# Shaping a minibinder for a methyltransferase surface

A leucine near the end of the target chain stands out in this site, surrounded by side chains from the binder's third and fourth helices. The target is methylated-DNA--protein-cysteine methyltransferase from Gemmatimonadota, and the binder is a 66-residue miniprotein. All structures and binding outcomes described here are computed, not measured.

Target sequence: MPAHEPAPDRASAVHSGVLNDPAAGSIGVWVTRNGVRRIGPVTPKMIEDGHWDPDGHPTLSTALQQLDHYLKGKRKDFDLPLDFSGATEFQRRIYGRLMEIPYGRIVSYGDIADELGEPGAARAVGQAVGANPLPIVVPCHRVVRSDGKLGGYSGGLCLKVALLAIEGIAVDGQQSGSRVHPELLRLPL

Starting binder: SEFEEAFREGGDEALERVARRNGLTEEERRLFLEKGRRLLEYVSEPSFYARYLIALIYRLKARREQ

The predicted pose of the binder on its target:
């Protein structure tokens, strides 16, 4: 809040920046005093209308750098404070599990439901995964259907496909019914 | 884009041109062509093909530091 009076009692400053990438497009990042609060694709209109300052907060600068390195294949994990203050306890359990899925690996919605001891909860798991406020860092793109199909994605299927491609996993389309091919882009060690 | 044009041309010459313009080494270009050829069997959209080729370039370059 550079040129203004103090915020009300509980208001938090939000710092935001945009990262542009040829494979992933334009990605917005929003941080609060508690950490990275939101990540998502941004349109040209949002870029025009927003207030973007990549140096506005150390956490924001770090997040933009780590995301850029990840998108270029230089980093596989993130080391960032995350602000889940808007998430339910159930959502936090799901997001915690998502962060354990290794880079370049996929699991199914059912796998997550089973691991959390929530039989019949695959739909609720899917809803929580779809509501992920921190795609990429919390790797919801690594969750697919048990039949090997892509499923949905909070940041749009175009982004989900791009992220899987960066991790060496091909998908044969951009539809929820598109098939995932984990071996097609595998590079030798 | 050059990546989408590689989809439309569909041959090794286009893939080799893209690989050279993006600074891939001889070994990296060989892997790039191999994967680029196989992707044509699975991908039907120029923008998808482009996205995969870009991601492949990133991953090949990242291996230099591993």

That leucine is target Leu187. Binder helix 3 follows the loop that carries it, while helix 4 also crosses the target helix bearing Ala162, Ala165 and Ile166. Each variant is built from and compared with the working design, the best so far. Residues belong to the binder unless assigned to the target.

## The face of helix 4

Arg51Val + Tyr52Gln scores far above the start and becomes the working design. Val51 still touches target Ala162 but gives up arginine's hydrogen bond to the target Ala23 backbone. Gln52 keeps tyrosine's bond to the target Val171 backbone and its contact with target Ala165, while trading target Ala170 and Leu185 for Val161. Slimmer side chains may fit this helix better, though neither change can be credited alone.

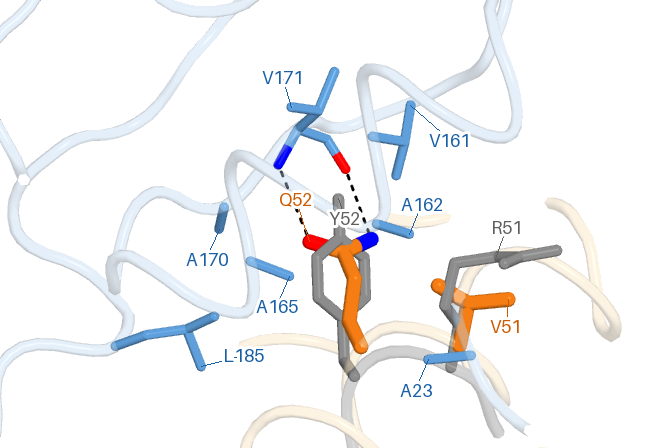
Arg51Val + Tyr52Gln, with old side chains in gray, new ones in orange, and target residues including Ala162, Ala165 and Val171 in blue. These views use one predicted model apiece and draw its polar contacts as dashes; the text counts only contacts that most of the models share.

Leu60Met is predicted to be harmful. Both side chains rest against target Leu187, and Lys35 gains a hydrogen bond to the target backbone, so the contacts do not explain the decline.

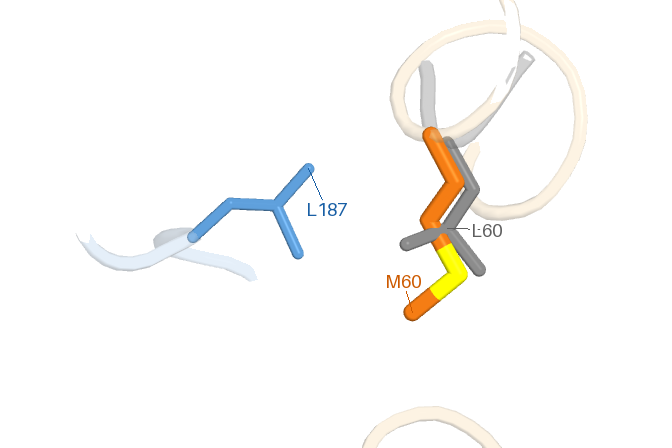
Leu60Met beside target Leu187.

For Ile54His, the predicted effect is strongly negative. Histidine meets target Pro22 and Ala23 just as isoleucine does. A polar ring may be a poor partner for this nonpolar stretch of loop, and new contacts at Glu45 and Phe48 do not compensate.

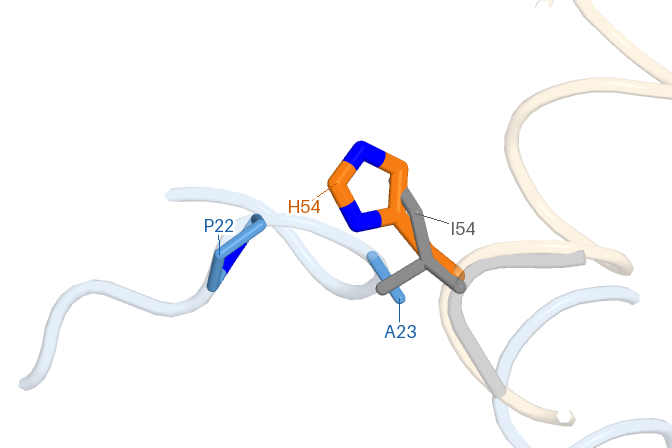
Ile54His with target Pro22 and Ala23.

Ala55Gly scores far below the working design. Alanine's methyl group nestles against target Ala165 and Ile166, which glycine hardly reaches. The change probably leaves a gap, and glycine's flexibility may also weaken helix 4.

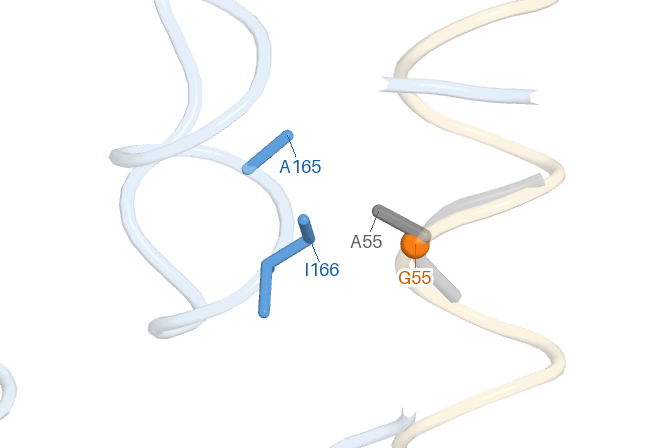
Ala55Gly with target Ala165 and Ile166.

Arg59Gln has a negative predicted effect. Arginine lies along target Ile166, Gly168 and Leu187 and hydrogen-bonds to the target Leu185 backbone. Glutamine engages only target Ile166, through packing and a backbone bond. It seems too short to bridge the target's helix and terminal loop.

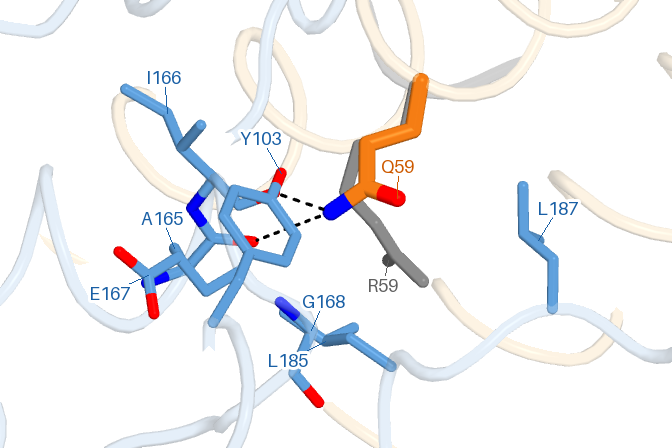
Arg59Gln with target residues including Ile166, Gly168, Leu185 and Leu187.

Leu39Phe + Arg59Ser is predicted to be very harmful. Beforehand, Leu39 on helix 3 only grazes target Ala170 and Arg59 makes its bridge; afterward, the binder cannot be placed reliably, so there are no new contacts to read. Losing the bridge is a plausible cause, but the bulkier phenylalanine may contribute.

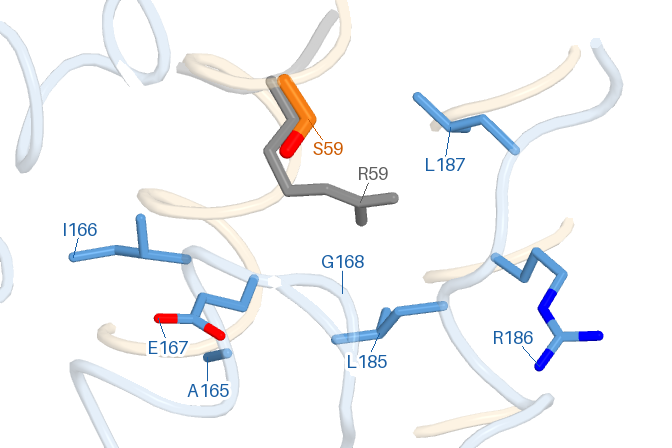
Arg59Ser with target residues including Ile166, Leu185 and Leu187.

With Gln52Phe, the variant scores below the working design. The ring touches target Val161, Ala165, Ala170 and Val171, but cannot make the hydrogen bond to the target Val171 backbone that both glutamine and tyrosine offer. Broader packing apparently does not replace that bond.

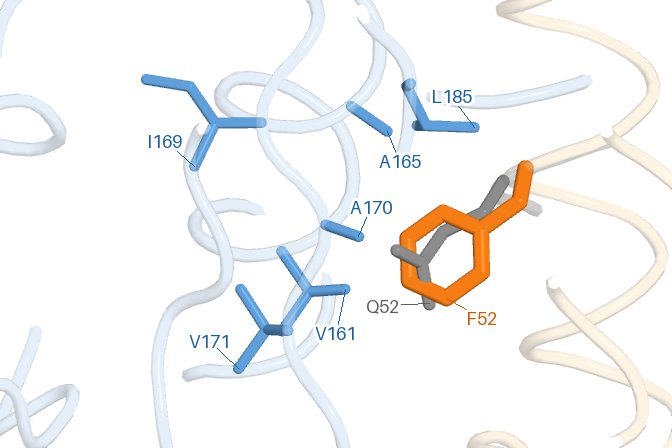
Gln52Phe with target residues including Val161, Ala165, Ala170 and Val171.

The predicted effect of Val51Phe is strongly negative. Valine touches just target Ala162, whereas phenylalanine spreads onto target Ala23 and Ala165 too, and Gln52 loses contact with target Val161. The ring may crowd the space between the helices, a reading consistent with the earlier gain when arginine left this position.

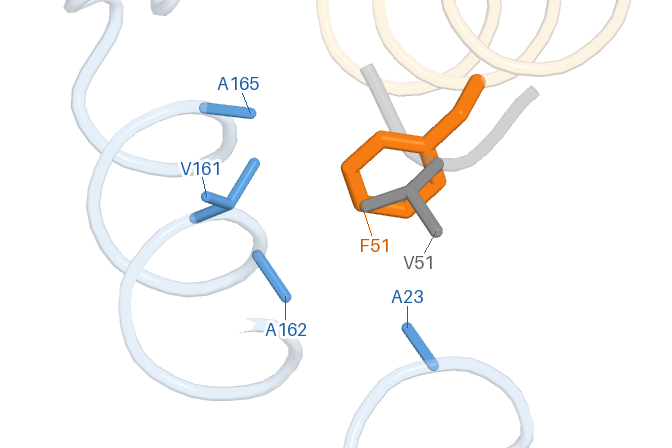
Val51Phe with target Ala23, Val161, Ala162 and Ala165.

## The rims and the central helix contact

Ala62His, near the end of helix 4, is predicted to be harmful. Alanine sits against target Gly73, and histidine extends to target Lys74 as well. The added contact does not explain the loss, though alanine's stronger preference for helices could matter.

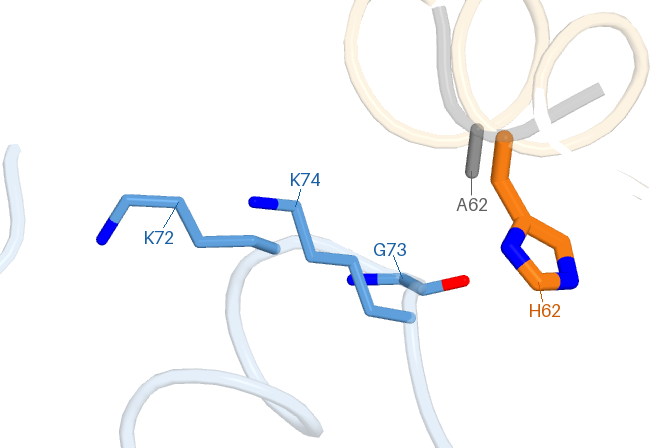
Ala62His beside target Lys72, Gly73 and Lys74.

Leu31Gln + Tyr58Arg scores below the working design. On helix 3, glutamine keeps leucine's contact with target Pro188. On helix 4, Arg58 stays on target Lys72 and leaves target Pro22, adding a salt bridge to target Asp21 and a hydrogen bond to the target Leu71 backbone. These polar links may not repay the loss of nonpolar cover on the prolines, but the two changes cannot be separated.

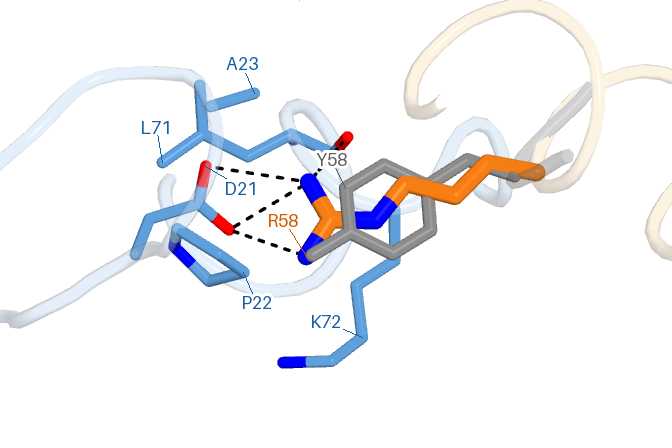
Tyr58Arg with target Asp21, Pro22, Ala23, Leu71 and Lys72.

For Tyr42Asp, the predicted effect is negative. Tyrosine, at the end of helix 3, leans on target His181 and Leu184. Aspartate finds no lasting partner, and the binder docks differently. A short, charged side chain probably cannot supply the packing this patch needs.

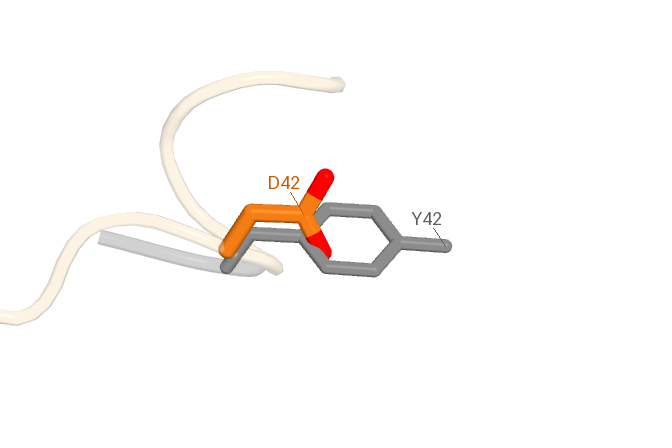
Tyr42Asp, with the old binder laid onto the new pose and no target residue near enough to draw.

Ala55Ile is predicted to be very harmful. Isoleucine adds target Ala23 and Ala162 to alanine's contacts, but Gln52 stops packing against target Val161 and Ala165, and Ile54 leaves target Pro22. The extra bulk seems to wedge the surfaces apart. Together with the glycine result, this suggests room for about one methyl group.

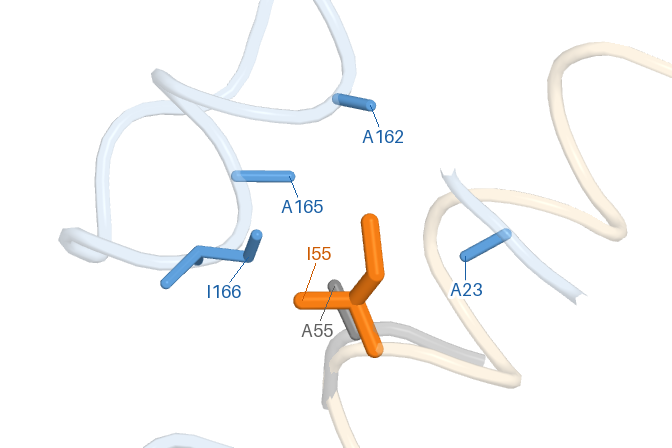
Ala55Ile with target Ala23, Ala162, Ala165 and Ile166.

## The target's loops and their binder neighbors

Tyr42Val + Arg59Gln scores about level with the working design and is not kept. Val42 retains target His181 and exchanges target Leu184 for Asp172, whose backbone now bonds to that of binder Ser44. Gln59 drops the arginine bridge and hydrogen-bonds to target Tyr103 and the target Ile166 backbone. Since Arg59Gln alone is predicted to be harmful, the two changes may offset each other.

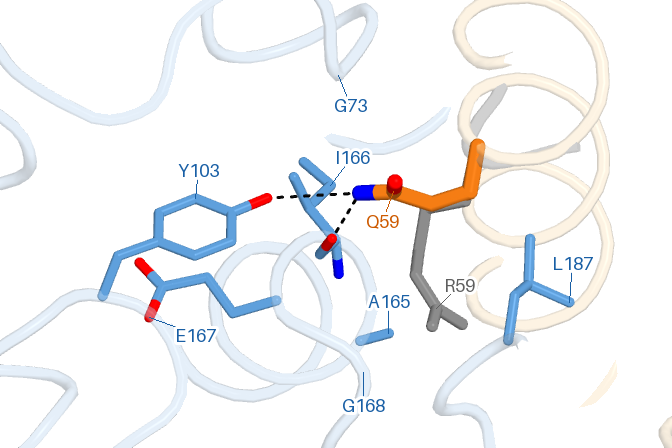
Arg59Gln with target residues including Tyr103, Ile166 and Leu187.

Tyr42Val alone is predicted to be helpful and joins the working design. Valine keeps tyrosine's contacts with target His181 and Leu184 and adds target Asp172. Leu39 settles against target Leu184, and Ser44 again makes a backbone-to-backbone hydrogen bond with target Asp172. A compact side chain probably lets the loops approach, while valine, unlike aspartate, preserves nonpolar packing.

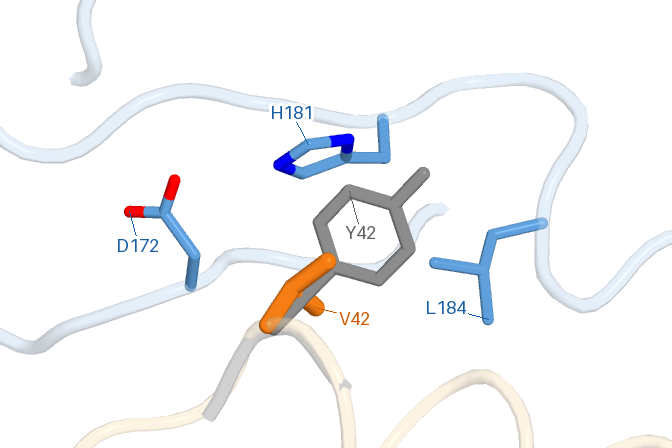
Tyr42Val with target Asp172, His181 and Leu184.

Glu65Tyr is predicted to be harmless but brings no gain, so glutamate stays. At the tip of helix 4, Glu65 only brushes target Lys74, and tyrosine makes no consistent contact. The Ser44 backbone bond also disappears without evident cost, a reason not to credit that bond alone for the previous gain.

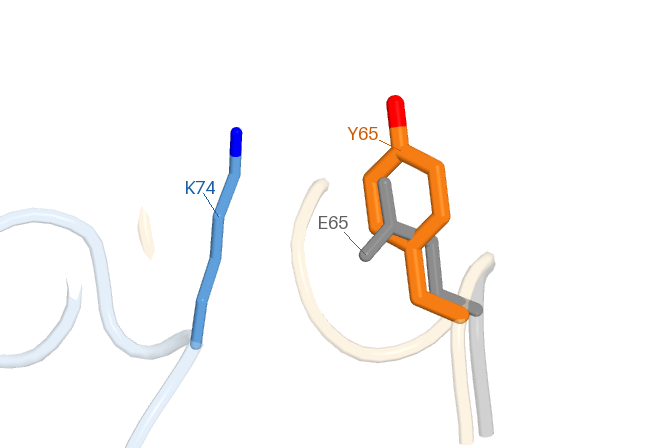
Glu65Tyr near target Lys74.

Phe48Val scores above the working design and is carried forward. Near the start of helix 4, phenylalanine touches target Val161, Asp172, Gly173 and Gln174; valine keeps only target Gly173 and Gln174. Meanwhile Glu45 packs against target Gln174, and Ser47 hydrogen-bonds to it. Removing the ring may let these neighbors close in on the loop.

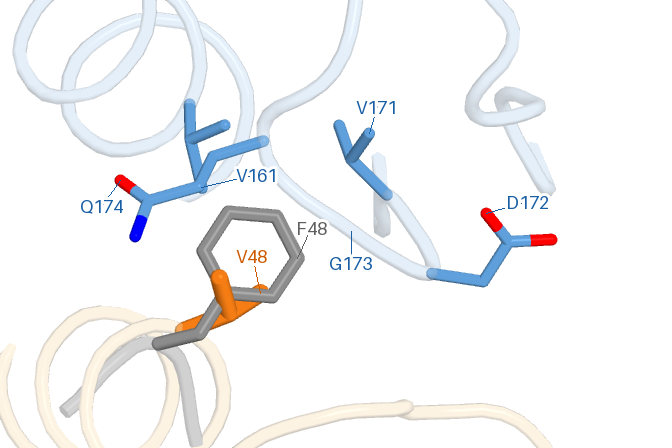
Phe48Val with target Val161, Val171, Asp172, Gly173 and Gln174.

Leu60Met, made in this updated background, has an essentially neutral predicted effect, and leucine stays. Either residue touches target Leu187, which gains binder Leu31 as a partner and loses binder Lys35. The contacts do not show why the earlier penalty fades, but the outcome of a change evidently can depend on the rest of the design.

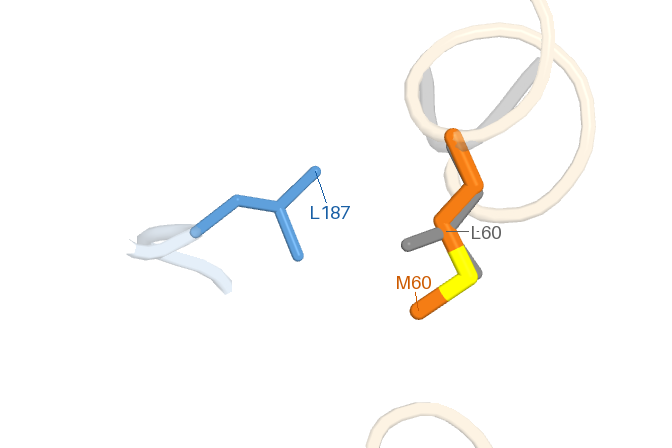
Leu60Met next to target Leu187.

## The whole interface

The best design overall carries Tyr42Val + Phe48Val + Arg51Val + Tyr52Gln. It scores far above the start, and its interface is predicted with confidence.

Final binder: SEFEEAFREGGDEALERVARRNGLTEEERRLFLEKGRRLLEVVSEPSVYAVQLIALIYRLKARREQ

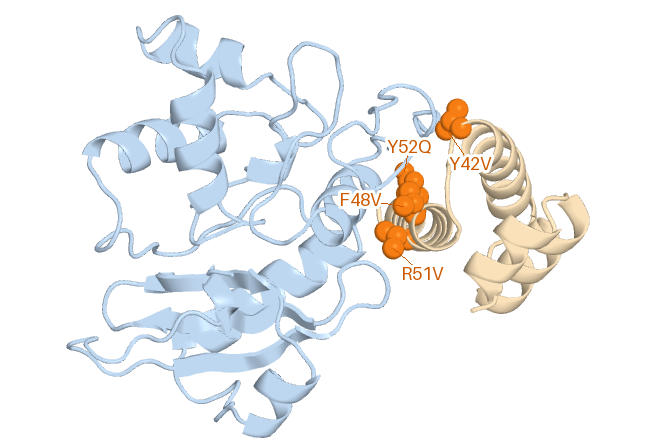
The final complex, with the target in pale blue, the binder in pale orange, and side chains that differ from the start as orange spheres.

Against the target helix, the predictions favor a close, low-profile face: valine at binder position 51, alanine at 55, and at 52 a hydrogen-bond donor such as glutamine for the target Val171 backbone. They favor nonpolar isoleucine at 54 against target Pro22 and Ala23, and a small residue at 62. At 59 they prefer arginine, long enough to reach the terminal loop, where Lys35, Leu56, Leu60 and Arg63 also surround target Leu187. Beside the target loop from Asp172 to Gln174, they favor compact valines over aromatic rings at 42 and 48.

The predictions disfavor bulk at 51 and 55, glycine at 55, histidine at 54 or 62, phenylalanine at 52, aspartate at 42, a shortened side chain at 59, and the paired polar changes at 31 and 58. Overall, they favor side chains that leave their neighbors room to meet the target, even where a larger one would touch more of it.